# Shaping a minibinder for a DUF3892 protein

The target is a DUF3892 domain-containing protein from Limimaricola.

Target sequence: MQKTIQIKCIRRANHWKPRGSISHVGGGSLANRWKLELDEVIQKIESRDCMFFVNVGSDPVAVKVAVDREGTKYIKTVADGDFPTHLLNLPECP

Starting binder: SSELEESIAILRGMIRYDKRRLARLEARGEADSAEARELRSEIRYLRRYLRLNEEALEEEEAAAQ

Predicted complex (target, then binder):
Amino acid sequence: MQKTIQIKCIRRANHWKPRGSISHVGGGSLANRWKLELDEVIQKIESRDCMFFVNVGSDPVAVKVAVDREGTKYIKTVADGDFPTHLLNLPECP
Amino acid sequence: SSELEESIAILRGMIRYDKRRLARLEARGEADSAEARELRSEIRYLRRYLRLNEEALEEEEAAAQ
């Protein structure tokens, strides 16, 4: 059964690449933290294993896979247009 | 299960958010925009997931009888 999973934090690899700078996402509780590489998140979204979301205020907003002009996959929210602002504003994963 | 109930509530919230945003675009005359098309596609996708989760919950409840 597919789960809905909140992304609460990110990890960046390259601060010069606005769309492709996210290398990992993470979440969970203090007792049960998780972290996934971007490729794993993309695979889980595309295979329909998981639905990921972020909270924008009190509203859950779905995370989707997008493709940049070079053909590179990245993640964003529907609310972000072409730039993943809501994801990039999340705190760093511990 | 509380995980299924939680997922259903989250999916409903996502759909509400997307529908509100779509309605604002339609009110501005932007119903044919790329963003509006993306939102409609996303709402269809979320509704499918919601139905799957609701069916799974019904099966769980039936099995517990």
């Amino acid at each position: 059964m597919q789960k809905t999973i909140q992304i609460k934090c990110i990890r960046r690899a390259n601060h010069w690449k606005p769309r492709g700078s996210i290398s990992h996402v993470g979440g969970g509780s203090l007792a049960n933290r998780w972290k996934l590489e971007l490729d794993e998140v993309i695979q889980k979204i595309e295979s329909r294993d998981c639905m990921f979301f972020v909270n924008v205020g009190s509203d859950p907003v779905a995370v989707k896979v997008a493709v940049d002009r070079e053909g590179t996959k990245y993640i964003k929210t529907v609310a972000d247009g072409d730039f993943p602002t809501h994801l990039l504003n999340l705190p760093e994963c511990p | 299960s509380s995980e299924l109930e939680e997922s259903i509530a989250i999916l409903r919230g996502m759909i509400r958010y997307d529908k509100r945003r779509l309605a604002r675009l339609e009110a501005r005359g932007e119903a044919d925009s790329a963003e509006a098309r993306e939102l409609r596609s996303e709402i269809r996708y979320l509704r499918r997931y919601l139905r799957l989760n609701e069916e799974a919950l019904e099966e769980e409840e039936a099995a517990a009888q």

All structures and binding effects here are computed, not measured.

## Along the binder's two helices

The first candidate makes mutations Y17V, Y49F and N53H in the starting binder, our initial baseline. On helix 1, Y17 rests against target D59 and V61; on helix 2, Y49 meets target Q2 and M51, and N53 grazes Q2. Swap these in and predicted binding ends up weaker, so the baseline stays. H53 gains a hydrogen bond to the target's Q2 backbone, but the shorter V17 loses V61, which may outweigh it.

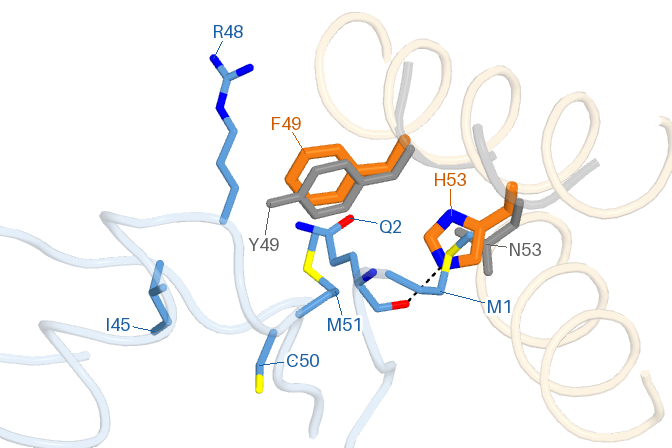
Y49F and N53H near target M1, Q2 and M51, with old side chains gray, new ones orange and target residues blue. Each close-up shows one of several predicted models, with close polar atoms joined by dashes; the description keeps to bonds found in a majority of the models.

Next come G13N, Y17L and E38R. G13 skims target P60, Y17 covers D59 and V61, and E38 forms salt bridges with target K64 and K76. Note that this set sharply weakens predicted affinity. No reliable bound structure emerges, though placing arginine beside those lysines plausibly turns attraction into repulsion.

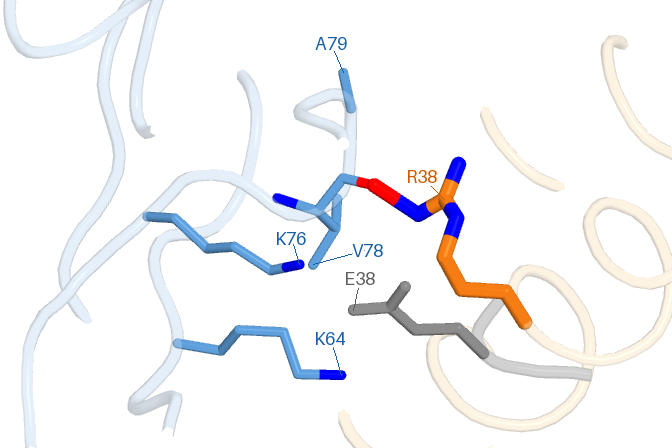
E38R beside target K64 and K76.

S7H and R20I alter helix 1, where S7 hydrogen-bonds to target T4 and R20 pairs with target D59. With both included, the binder is expected to fall far below the baseline. Its placement is too uncertain for contacts to explain why.

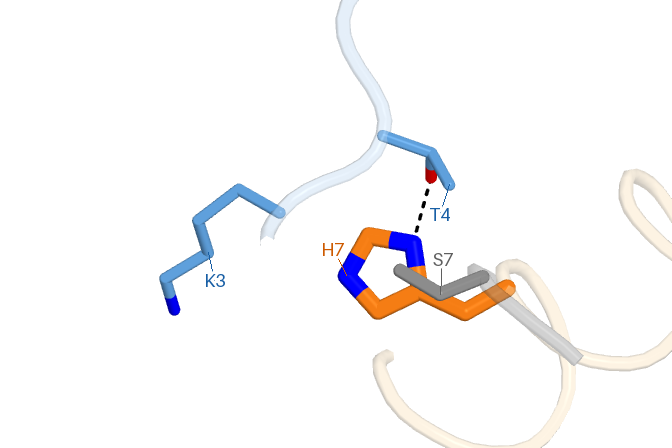
S7H beside target K3 and T4.

G13Y and L39A replace the glycine near target P60 and a leucine lying against target V78. In modelled binding, this variant is severely impaired. Again there is no dependable complex, so crowding by tyrosine and lost leucine packing are only guesses.

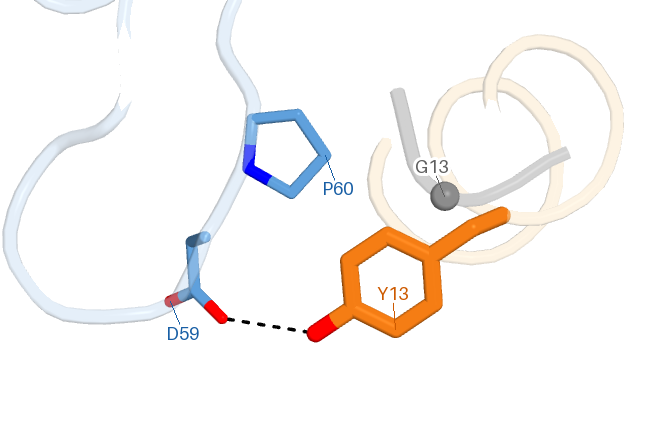
G13Y near target D59 and P60.

Another candidate combines G13R, M14S and A56M. G13 borders target P60, M14 nestles among M51, F53, P60 and A62, and binder A56 has no lasting partner. These swaps yield a weaker predicted binder. R13 and S14 both reach P60, but serine leaves the rest of that hydrophobic patch. A polar group may suit it poorly, though this mutation is not tested alone.

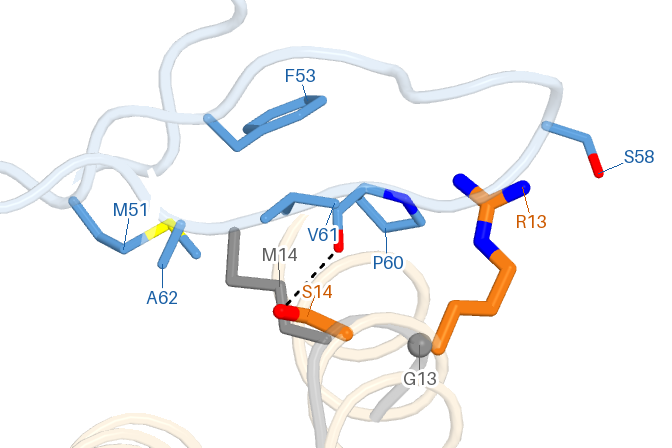
M14S and G13R with target M51, F53, P60 and A62.

## Helix 2 opposite target Q2 and R48

Still working from the starting binder, consider E35R, R48E and Y49F. E35 makes no stable contact, binder R48 sits near the target's own R48, and Y49 lies on target Q2 and M51. Together they improve predicted affinity and become the baseline. F49 adds contact with target R48, E48 brushes that same arginine, and R35 grazes the target's V78–D80 loop. Relief of charge repulsion and broader aromatic packing are both plausible contributors.

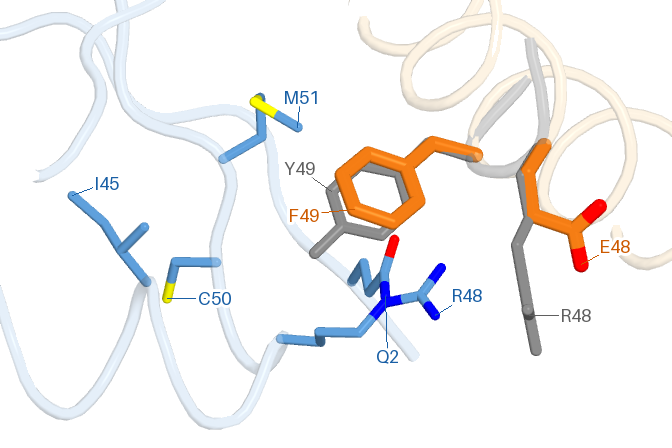
Y49F and R48E facing target Q2, R48 and M51.

Y45I, L52N and N53H follow. Y45 now only skims target R48, L52 has no regular partner, and N53 lightly meets target Q2. With this trio in place, the binder is predicted to outbind the baseline by a wide margin, and all three carry forward. I45 packs against target R48, which now forms a salt bridge with binder E48. N52 and H53 hydrogen-bond to target Q2 and T4, respectively, suggesting that polar side chains suit the target's N-terminal segment.

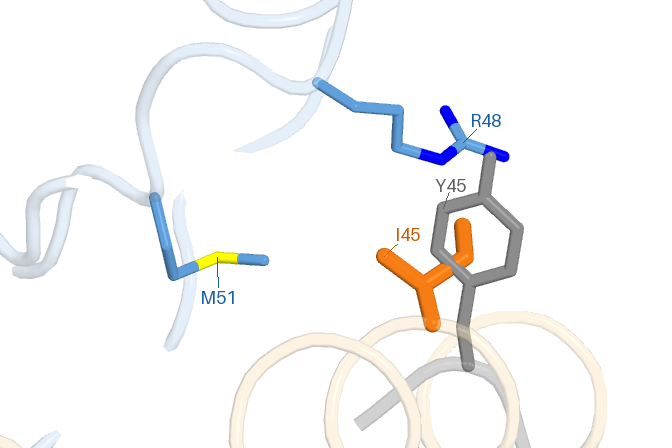
Y45I beside target R48 and M51.

## Around target D59 and M51

R20K changes the arginine that forms a salt bridge with target D59. Computed binding is essentially unchanged, and the baseline keeps R20. K20 holds no steady contact, so that bridge probably contributes little.

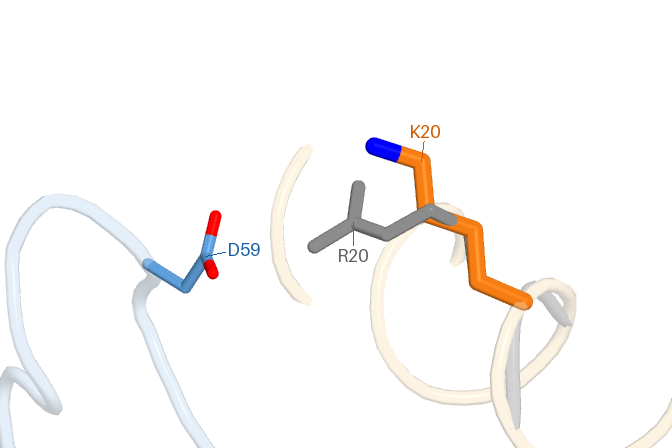
R20K near target D59.

The next mutations are L11F, Y17F and F49Y. L11 grazes target T4 and M51, Y17 contacts D59, V61 and A79, and F49 spans target Q2, R48, C50 and M51. Make these substitutions and the modelled binder comes out weaker. Both new phenylalanines gain packing, but Y49 loses target R48 and C50. Its hydroxyl may fit poorly, consistent with the narrower reach of the original tyrosine.

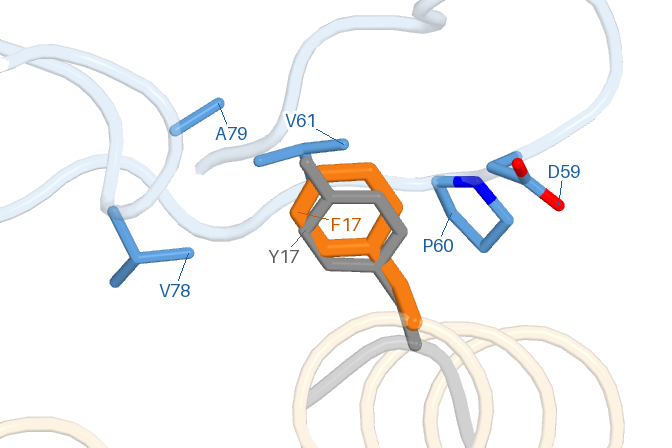
Y17F among target D59, V61, V78 and A79.

M14A, R35Q and I45E arrive together. M14 covers the patch around target M51 and F53, R35 hydrogen-bonds to the target's V78 backbone, and I45 leans on target R48. This combination leaves predicted affinity about as is, and is not adopted. A14 and Q35 make only glancing contacts, while E45 forms a salt bridge with target R48. Gains may offset losses, or M14 may matter less than its reach suggests.

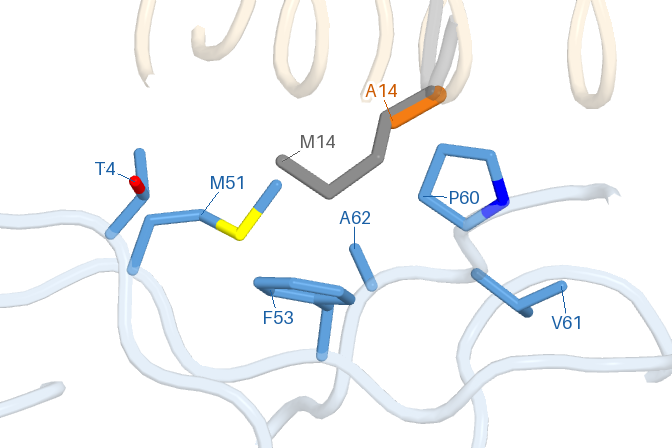
M14A with target M51, F53, P60, V61 and A62.

F49K, on its own, replaces the ring lying across target Q2, R48, C50 and M51. As long as it is included, the binder is expected to trail the baseline badly. K49 hydrogen-bonds to Q2 and still meets M51, but loses R48 and C50. A flexible, positive chain is likely a poor substitute for a flat hydrophobic surface beside the target's arginine.

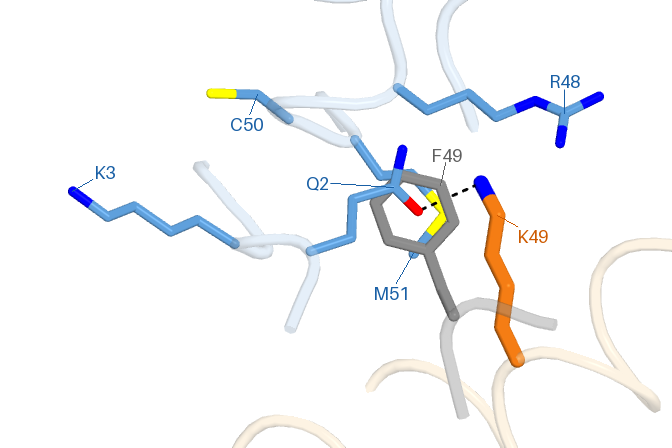
F49K beside target Q2, R48, C50 and M51.

## The target's V78 loop

D18W and R35W change an aspartate that skims target V78 and the arginine bonded to V78's backbone. Binding-wise, the variant is predicted to be greatly impaired. Both tryptophans pack against V78, yet the backbone hydrogen bond disappears, as does binder E38's bridge to target K76. The bulky rings may disturb neighbouring interactions.

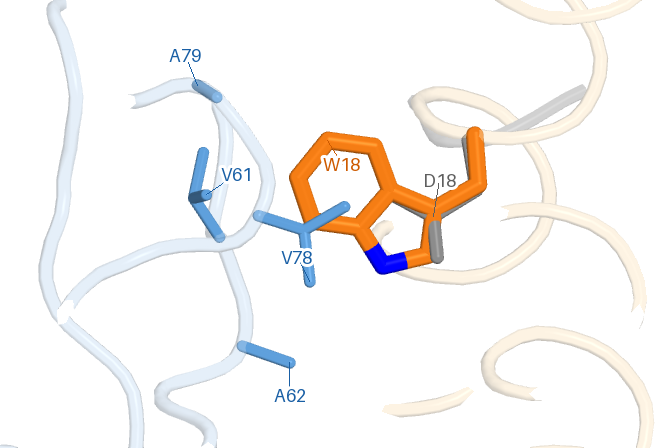
D18W near target A62, V78 and A79.

E42V acts on a helix 2 glutamate resting against target A62 and V78. Swap it in and the binder ends up stronger in the prediction, giving a new baseline. V42 retains only V78, so added contacts cannot explain the gain. Valine probably avoids the cost of stripping water from a charge beside nonpolar side chains.

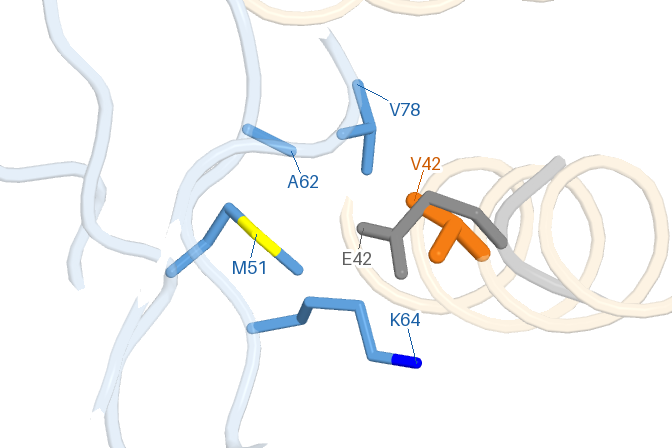
E42V with target A62, K64 and V78.

## Across the target's strands and flanking loops

L46K and F49H replace a leucine on target M51 and the ring now spanning target Q2 and R48 through M51. Note that the pair greatly lowers computed affinity. K46 still reaches M51, but H49 keeps only Q2, with a hydrogen bond. As with F49K, polar contact seems a poor trade for hydrophobic coverage.

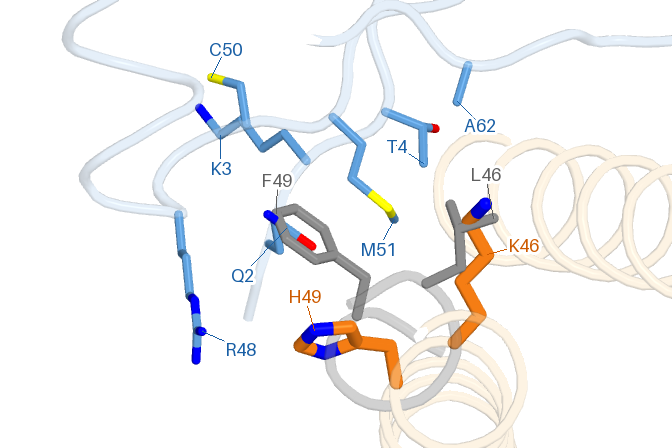
F49H and L46K near target Q2, R48, C50 and M51.

Now take M14A, E48R and F49N. M14 occupies the patch around target F53, E48 lightly touches target Q2 and R48, and F49 covers Q2 and R48 through M51. With these present, the binder is predicted to underperform the baseline by far. A14 merely grazes target P60, N49 retreats to Q2, and like charges face each other again. Since M14A was tolerated in another combination, the helix 2 mutations are the likelier cause.

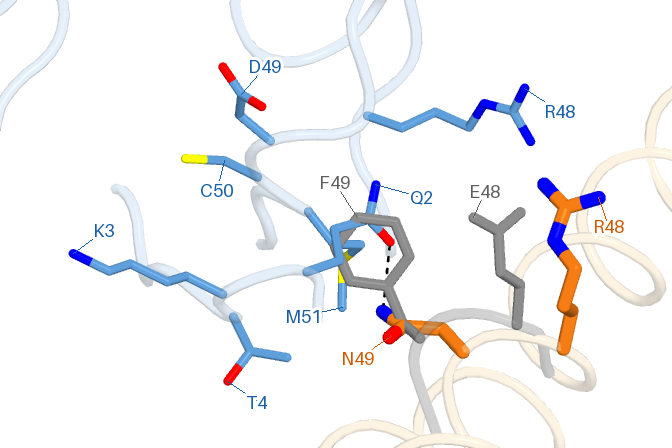
F49N and E48R opposite target Q2, R48, D49 and M51.

I10A and R21L both lie on helix 1, where I10 contacts target F53 and P60, and R21 now lacks a steady partner. Predicted binding for this variant is improved, and both mutations are kept. A10 retains F53, while L21 settles against target V78. Extra nonpolar packing there may help, although the two effects cannot be separated.

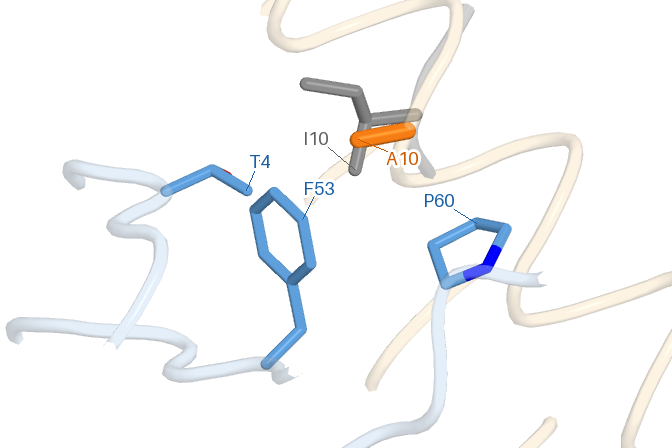
I10A near target T4, F53 and P60.

## The whole interface

The best design carries I10A, R21L, E35R, E42V, Y45I, R48E, Y49F, L52N and N53H. It has a confidently modelled interface and is predicted to bind far better than the starting binder.

Its sequence: SSELEESIAALRGMIRYDKRLLARLEARGEADSARARELRSVIRILREFLRNHEEALEEEEAAAQ

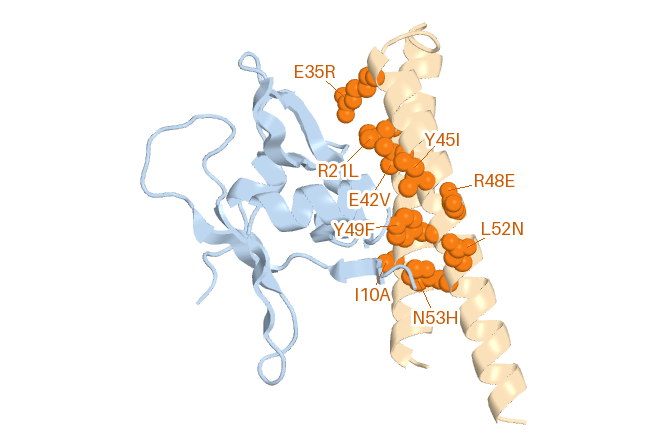
The whole complex, with the target pale blue, the binder pale orange and side chains that differ from the start as orange spheres.

The predictions favor a hydrophobic centre: phenylalanine at binder position 49 across target Q2 and R48 through M51, with L46 and I45 alongside. Near target V78 they favor modest nonpolar side chains, as in V42 and L21. Single mutations support F49 and V42; the other preferences rest on combinations. Binder M14 and Y17 cover the strand around target V61, although M14 appears replaceable in some settings.

At the edges, the favored designs offer hydrogen bonds from positions 52 and 53 to target Q2 and T4, and glutamates at 38 and 48 near target K64 and R48. The predictions argue against positive charges facing those basic residues, polar replacements for F49, and paired tryptophans beside the target's V78 loop.